How Mutations in a Nanobody Change Its Predicted Fit to a BrnT Family Toxin

The target is a BrnT family toxin from bacteria, and the binder is a nanobody, a single antibody domain of 117 residues that reaches its target mainly through three loops, CDR1, CDR2 and CDR3. Every structure and every outcome below was computed, not measured. Residues are numbered sequentially along each chain as shown.

Target sequence: MEIFEGIDGFQWDVSNIEKNHLKHDVLSSECEEIFFNNPLLVFEDIKHSHHEARYYVLGKTNNNRSLFVVFAVRNKLIRVISARDMSKKERSIYETEAKKNTDV

Starting design: QVQLQESGGGLVQPGGSLRLSCAASGSISSFFLVGWYRQAPGKQRELVAAINYLGLTKYADSVKGRFTISRDNAKNTVYLQMNSLKPEDTAVYYCTAERPGSKYDYWGQGTQVTVSS

The predicted pose of the binder on its target:
Amino acid sequence: MEIFEGIDGFQWDVSNIEKNHLKHDVLSSECEEIFFNNPLLVFEDIKHSHHEARYYVLGKTNNNRSLFVVFAVRNKLIRVISARDMSKKERSIYETEAKKNTDV
Amino acid sequence: QVQLQESGGGLVQPGGSLRLSCAASGSISSFFLVGWYRQAPGKQRELVAAINYLGLTKYADSVKGRFTISRDNAKNTVYLQMNSLKPEDTAVYYCTAERPGSKYDYWGQGTQVTVSS
């Protein structure tokens, strides 16, 4: 599935901005940064995608903070549902996959 | 080896438009990020616009609303549509690319854009 053609940006409102900032100290700007910092690992969240396709991502901010972000695509906009620092297991997955993609 | 070839630069009057093209020697859908930097004489290079492999775009504040980056995967080409050009847009424009998982930046040779009355 190519959710990625025609993405126009991000959808932010008070509910998703403050939820992630207050709970996990993650700014909306940090969530946006990870989509432009190589590498980014994107997975479909099949368990929660029945009514609306949901995805989770592992990525790095500009200051090398490792984030786990859940998002949906609505009207060609990415809506961040939740954002937090990666767990230890998620960081291990991220680093393992990043090594597979280095160089050449 | 990735090769990037820019075209579409030139001389244009203020308020005019140009469309830059960047043809890649490989599939552009295989790059994590493709974009445009510019450098005016005596100044540092600056990001103008970028598009990632998901199709998400970003722009420098100085060009928002005037410039549009797009891509055509079938033609392996990235475009920069530049409208409402100003003299301060005068620069050499470089196409750049990053492969997934790599920190390597690939650069084209550059194309001159001159906005002058």

In its modelled pose, the starting design sits against a mostly greasy patch of the target. From CDR1, Phe32 packs against target Phe36, Asn37, Asn38 and Leu40, and Leu33 also meets Phe36. From CDR2, Leu56 is buried among target Ile7, Gly9, Phe10, Phe35, Phe36 and Ile78, while Leu54 rests on Phe4 and Phe35. Asn52 packs on Phe36 and its side chain hydrogen-bonds to the backbone of Phe35; Tyr53 does the same to the backbone of Leu40, and Lys58 lies on Phe36. From CDR3, the backbones of Arg99, Gly101 and Ser102 all hydrogen-bond to target Asn38.

Q: Trial 1 puts leucine in place of Phe32 in CDR1 and arginine in place of Ser102 in CDR3. Can a smaller greasy residue and a large charged one serve here?

A: The pair is predicted to bind far more weakly, so the starting design remains the best design so far. Phe32 had covered target Phe36, Asn37, Asn38 and Leu40, and Ser102 had held Asn38 through its backbone. The variant has no reliable modelled pose, so its new contacts can't be read. Losing the aromatic ring may matter, but the two mutations can't be separated.

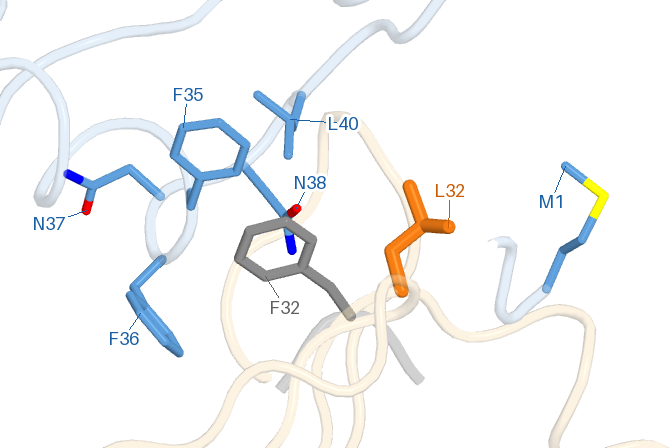
Leucine in place of Phe32, with the old side chain gray, the new one orange and target residues including Phe36, Asn38 and Leu40 blue. Each close-up shows one of several predicted models, with close polar atoms joined by dashes; only those that persist from model to model count as bonds in the text.

Q: Trial 2 makes a single mutation in CDR2, threonine in place of Leu54. Does a shorter, more polar side chain do as well?

A: No; it underperforms in silico by a wide margin, and the starting design is kept. Leu54 had packed on target Phe4 and Phe35. Threonine offers less greasy surface to those two rings, which probably explains the loss, although the variant's own pose is too uncertain to show what replaces the contact.

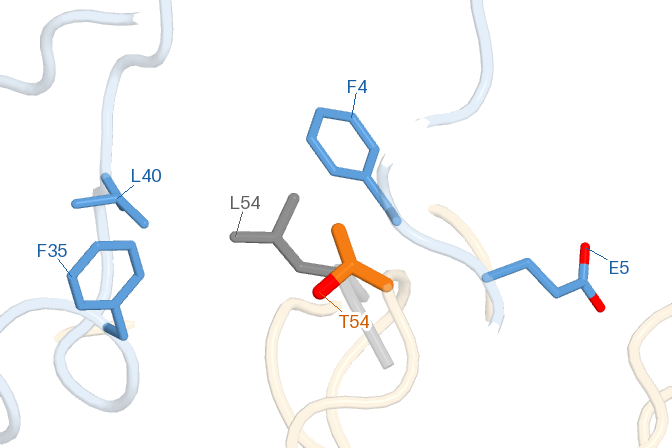
Threonine in place of Leu54, laid onto the pose of the starting design, near target Phe4 and Phe35.

Q: Trial 3 places aspartate in place of Gly55 in CDR2 and serine in place of Arg99 in CDR3. What follows from adding one charge and removing another?

A: The pair performs about the same in silico, and the starting design stays in place. Gly55 had only grazed target Phe4 and Ile7; Asp55 packs on Gly6, and neighboring Leu54 gains a backbone-to-backbone hydrogen bond with Ile7. Residue 99 still hydrogen-bonds to Asn38. That bond comes from the binder's backbone, which likely makes the side chain less important.

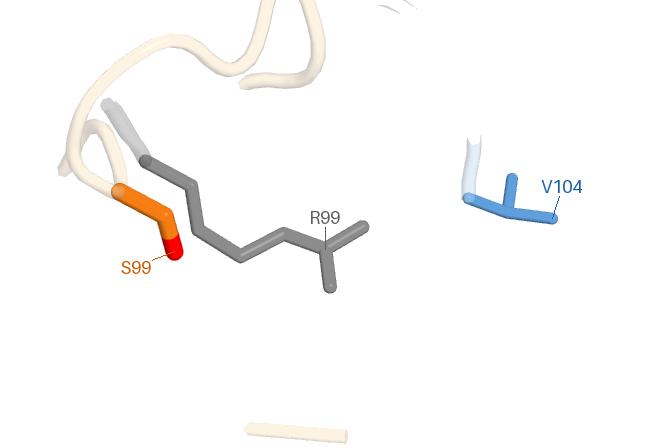
Serine in place of Arg99, with target Val104 nearby.

Q: Trial 4 again has leucine in place of Phe32, now joined by methionine in place of Gly101 in CDR3. How does this combination fare?

A: It is computed to be strongly unfavorable, and the starting design is retained. The original Phe32 packed on target Phe36, Asn37, Asn38 and Leu40, and the backbone of Gly101 hydrogen-bonded to Asn38. No trustworthy pose shows what became of either. Leucine at 32 has now appeared in two poor pairs, which makes it suspect, but neither trial tests it alone.

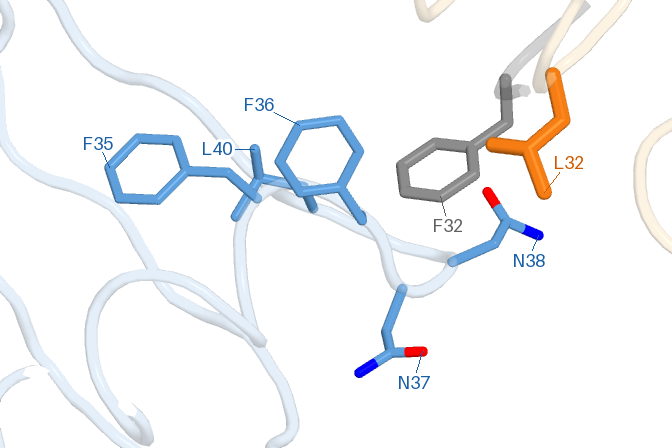
Leucine in place of Phe32, beside target Phe36, Asn37, Asn38 and Leu40.

Q: Trial 5 puts valine in place of Thr57 in CDR2 and threonine in place of Lys103 in CDR3. Do these changes register?

A: They are expected neither to help nor to hurt, and the starting design is still the one to beat. Thr57 and its valine replacement both make only marginal contact with target Phe36. Lys103 had brushed Asn38, and Thr103 has no steady contact. With so little at stake in either place, a neutral result is unsurprising.

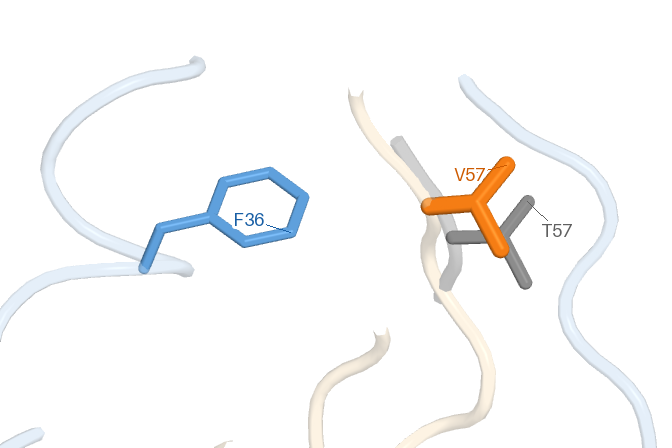
Valine in place of Thr57, near target Phe36.

Q: Trial 6 changes CDR3 twice, with glutamine in place of Glu98 and glutamine in place of Pro100. What does this more polar, less charged loop do?

A: It outperforms the starting design in silico and becomes the best design so far. Residue 98 makes only slight contact with target Asn38 before and after. Pro100 had touched Asn38 and Asn101 lightly; Gln100 also reaches Met1 and Leu40, though just as lightly. Elsewhere, Tyr53 now packs on Met1. These modest shifts don't show which mutation matters.

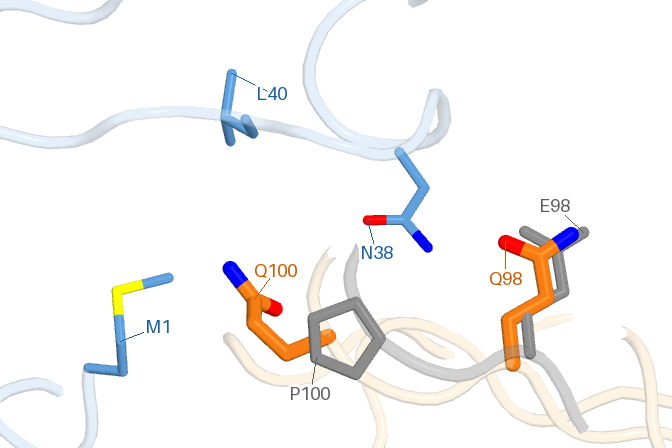
Glutamine in place of Pro100 and of Glu98, near target Met1, Asn38 and Leu40.

Q: Trial 7 brings two aromatic residues into CDR2, tyrosine in place of Asn52 and phenylalanine in place of Lys58. Does more ring surface suit the site?

A: The pair is predicted to bind far more weakly, and the trial 6 design is carried forward. Tyr52 still packs on target Phe36 but loses the side-chain hydrogen bond that Asn52 made to the backbone of Phe35, while Phe58 loses Lys58's contact with Phe36. Tyr53 and Leu54 shift onto Val42, and Phe32 and Leu33 give up contacts with Leu40 and Phe36. The larger side chains may crowd the loop, but the two effects are not separated.

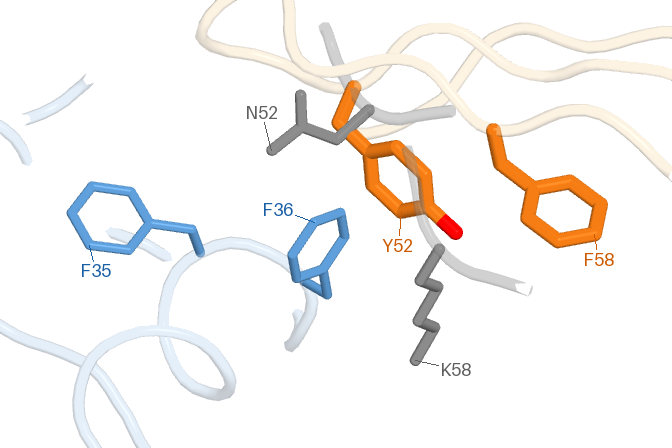
Tyrosine in place of Asn52 and phenylalanine in place of Lys58, near target Phe35 and Phe36.

Q: Trial 8 keeps a ring in CDR1, with tyrosine in place of Phe32, and adds isoleucine in place of Gly55 in CDR2. Is an aromatic residue at 32 enough?

A: Not in this pairing, which is expected to hurt badly; the trial 6 design stays ahead. Phe32 had packed on target Phe36, Asn37, Asn38 and Leu40, and Gly55 had only skimmed Ile7. The variant's pose can't be trusted. Tyrosine adds a polar hydroxyl and isoleucine adds bulk where there was no side chain, so either could be at fault.

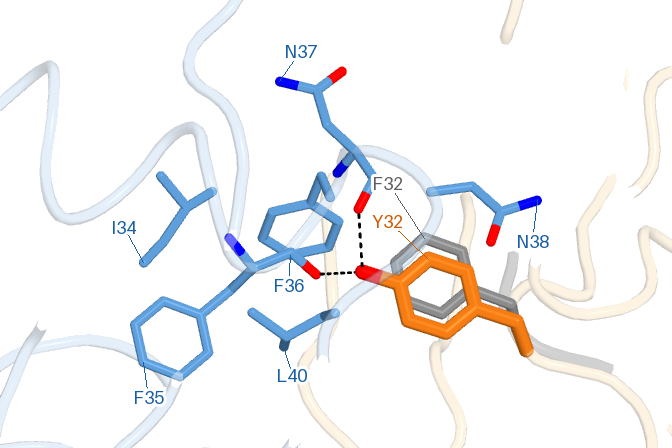
Tyrosine in place of Phe32, near target Phe36, Asn37, Asn38 and Leu40.

Q: Trial 9 puts phenylalanine in place of Tyr53 in CDR2 and phenylalanine in place of Gly101 in CDR3. What do a lost hydroxyl and a new ring bring?

A: Together they are computed to be favorable, and this becomes the best design so far. Residue 53 moves from target Met1 to Leu40. Phe101 keeps the backbone hydrogen bond to Asn38 and adds packing on Pro39, Leu41 and Asn101, while Leu54 gains contact with Ile7. The added greasy surface at 101 plausibly helps, but its share can't be split from that of Phe53.

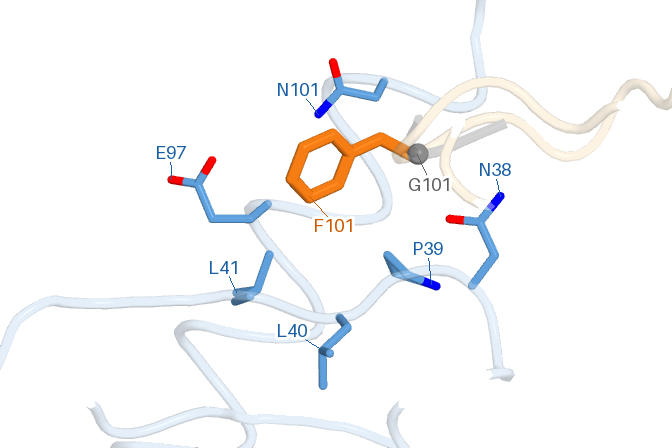
Phenylalanine in place of Gly101, among target Asn38, Pro39, Leu41 and Asn101.

Q: Trial 10 returns to CDR2 with one mutation, methionine in place of Leu54. Does a longer, unbranched greasy side chain fit?

A: It is predicted to bind more tightly and becomes the best design so far. Leu54 packed on target Phe4, Ile7 and Phe35; Met54 keeps all three and adds Phe71 and Ile78, with the backbone hydrogen bond to Ile7 intact. Its extra length likely lets it cover more of this greasy surface. Ser102 also gains a hydrogen bond to Asp103.

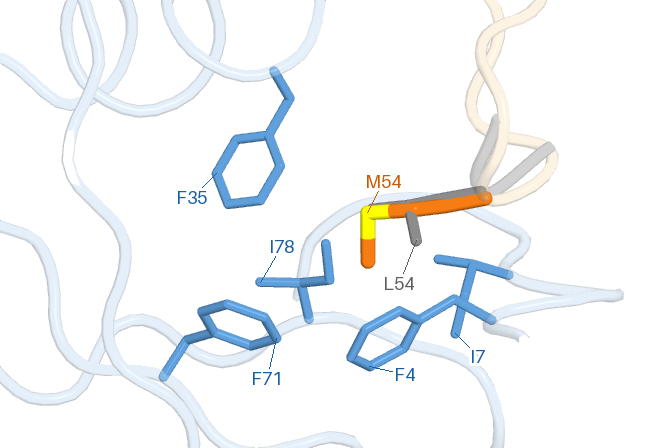
Methionine in place of Leu54, surrounded by target Phe4, Ile7, Phe35, Phe71 and Ile78.

Q: Trial 11 puts glutamate in place of Ser30 in CDR1 and tyrosine in place of Arg99 in CDR3. Does either new side chain find a use?

A: The pair performs about the same in silico, so the trial 10 design is kept. Ser30 had no steady contact, and Glu30 only grazes target Met1. Tyr99 keeps the backbone hydrogen bond to Asn38 that Arg99 made. Phe101 picks up packing on Glu97, with no clear gain from it.

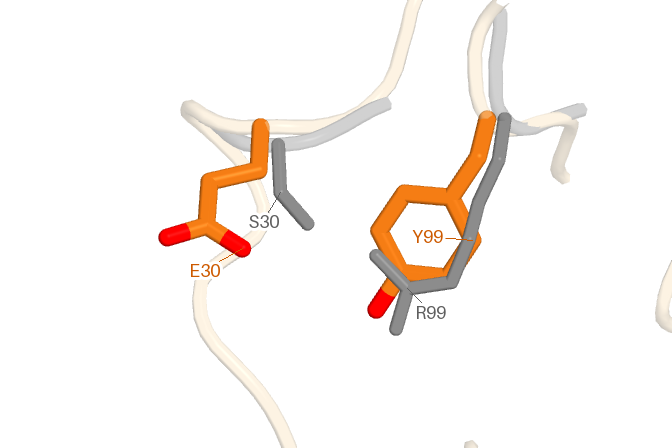
Tyrosine in place of Arg99 and glutamate in place of Ser30, with no target residue close enough to be drawn.

Q: Trial 12 makes one mutation in CDR1, leucine in place of Ile28. Does swapping one greasy residue for another of equal size count?

A: It is predicted to make no real difference, and the trial 10 design remains in front. Neither side chain has a steady target contact, which fits the flat result. The hydrogen bond from Ser102 to target Asp103 disappears, apparently at little cost.

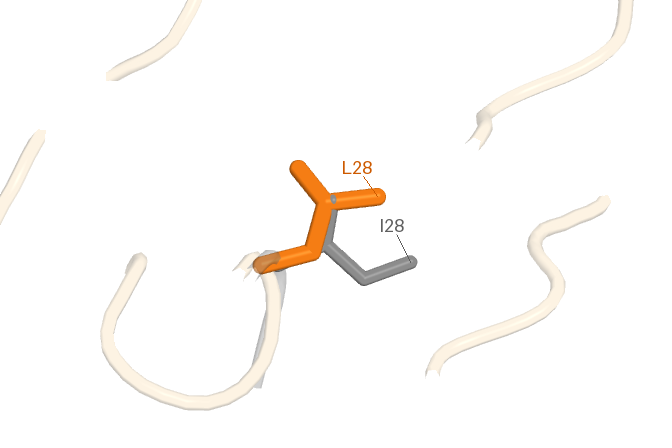
Leucine in place of Ile28, with no target residue close enough to be drawn.

Q: Trial 13 puts isoleucine in place of Val34 in CDR1 and restores proline in place of Gln100 in CDR3. Is the glutamine still needed?

A: The prediction barely moves, and the trial 10 design is retained. Residue 34 has no steady contact either way. Gln100 had packed on target Pro39 and hydrogen-bonded through its side chain to the backbone of Leu40; Pro100 only brushes Asn38. The contacts lost look larger than the outcome, and they don't explain why it is neutral.

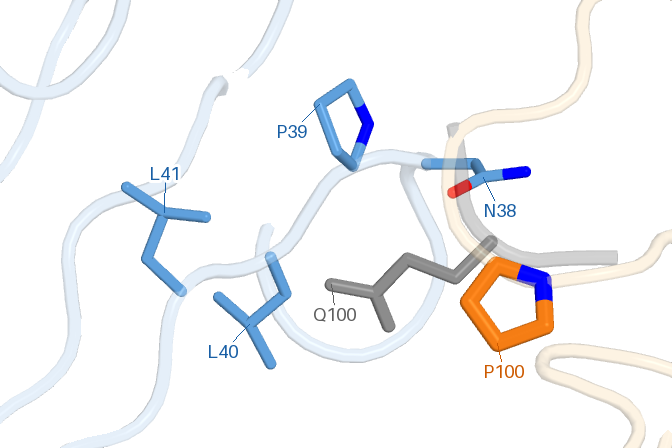
Proline in place of Gln100, near target Asn38, Pro39 and Leu40.

Q: Trial 14 combines leucine in place of Ile28 with glutamate in place of Ser30, both in CDR1. Do they do more together?

A: They are expected neither to help nor to hurt, and the trial 10 design holds its place. Neither position gains a steady contact. Gln100 loses its packing on target Pro39 and Phe101 loses Ala98, yet the overall prediction hardly changes.

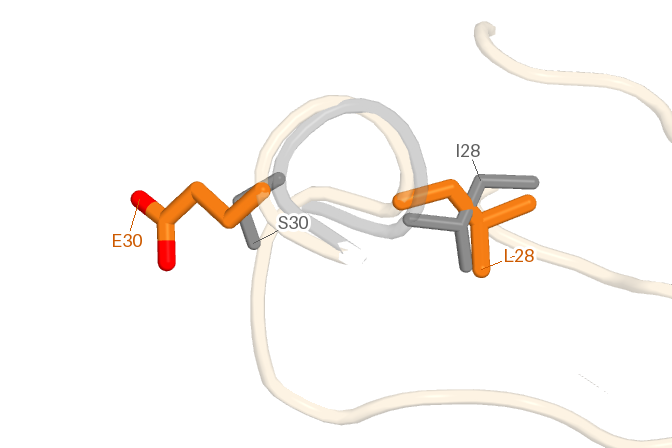
Glutamate in place of Ser30 and leucine in place of Ile28, with no target residue close enough to be drawn.

Q: Trial 15 tests tyrosine in place of Arg99 in CDR3 by itself. Does the loop miss arginine's positive charge?

A: Apparently not: the mutation comes out even in silico, and the trial 10 design is kept. The backbone hydrogen bond to target Asn38 survives, as it did with serine. The bond from Ser102 to Asp103 is lost without a visible penalty.

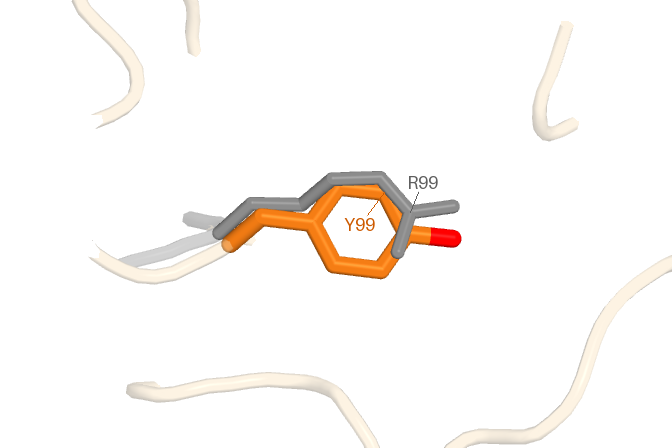
Tyrosine in place of Arg99, with no target residue close enough to be drawn.

Q: Trial 16 joins tyrosine in place of Arg99 to proline in place of Gln100. What if both neighbors change?

A: The pair is computed to be neutral, and the trial 10 design is still carried forward. Tyr99 again keeps its backbone bond to target Asn38. Pro100 trades Gln100's contacts with Pro39 and Leu40 for packing on Met1, which may partly compensate.

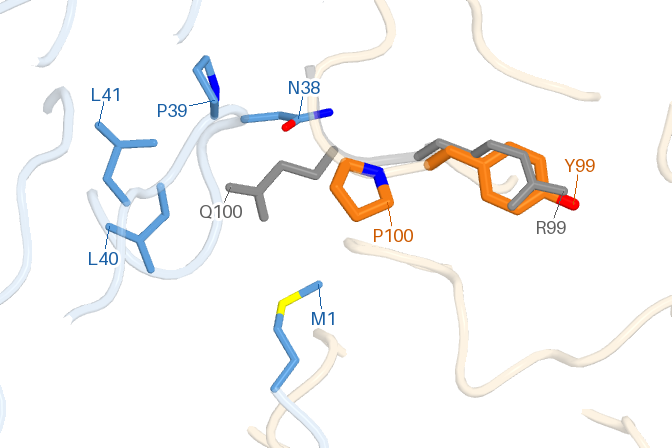
Proline in place of Gln100 and tyrosine in place of Arg99, near target Met1, Pro39 and Leu40.

Q: Trial 17 puts leucine in place of Ile28 and proline in place of Gln100. Does this pairing shift the balance?

A: It performs on a par with the trial 10 design, which is not replaced. Leu28 still lacks a steady contact, and Pro100 again merely skims target Asn38. Lys103 newly packs on Thr102, but that brings no clear predicted advantage.

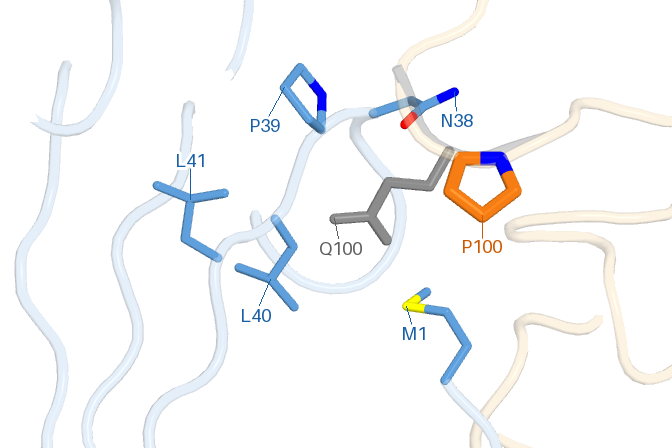
Proline in place of Gln100, near target Asn38, Pro39 and Leu40.

The trial 10 design is therefore the overall best. It carries Phe53, Met54, Gln98, Gln100 and Phe101, and is predicted to bind far more tightly than the starting design, in a confidently modelled pose.

Final design: QVQLQESGGGLVQPGGSLRLSCAASGSISSFFLVGWYRQAPGKQRELVAAINFMGLTKYADSVKGRFTISRDNAKNTVYLQMNSLKPEDTAVYYCTAQRQFSKYDYWGQGTQVTVSS

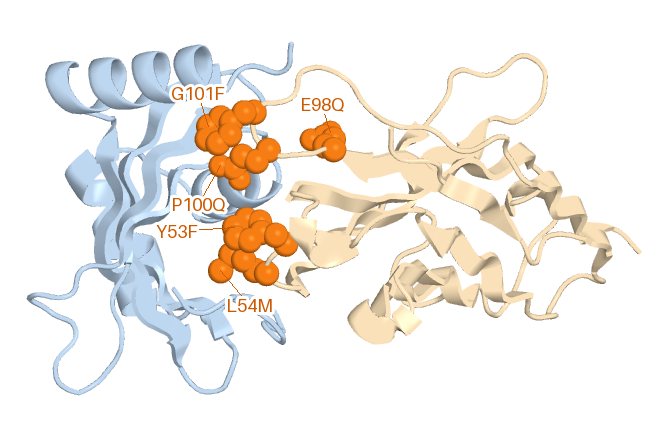
The whole final complex, with the target pale blue, the binder pale orange and the side chains that differ from the start shown as orange spheres.

What does this target want from a binder? The predictions favor greasy side chains over its own greasy patch. Position 54 gives the clearest lesson, because its mutations were tested alone: long, flexible methionine is favored over leucine, and short, polar threonine is strongly disfavored. Leu56, never varied, sits deep in the same patch and is reasonable to keep.

At position 32, phenylalanine is the safest choice. Leucine and tyrosine both appeared only in pairs that fared far worse, so the suspicion is strong but unproven. Asn52 and Lys58 are also best left alone, since replacing both with aromatic residues is predicted to cost a great deal, with the blame unassigned.

In CDR3, the backbone hydrogen bonds to target Asn38 recur throughout. Position 99 tolerates arginine, serine or tyrosine while keeping its bond. Position 101 seems to suit phenylalanine, which arrived in a favorable pair, whereas methionine arrived in a very poor one alongside leucine at 32. Gln100 came in with a favorable pair, yet proline later does about as well, so its extra contacts should not be overvalued.

Positions 28, 30 and 34 have little or no contact and offer little predicted return. What the predictions advise against is shortening or adding polarity at 54, disturbing Phe32, and putting bulky rings at 52 and 58 together.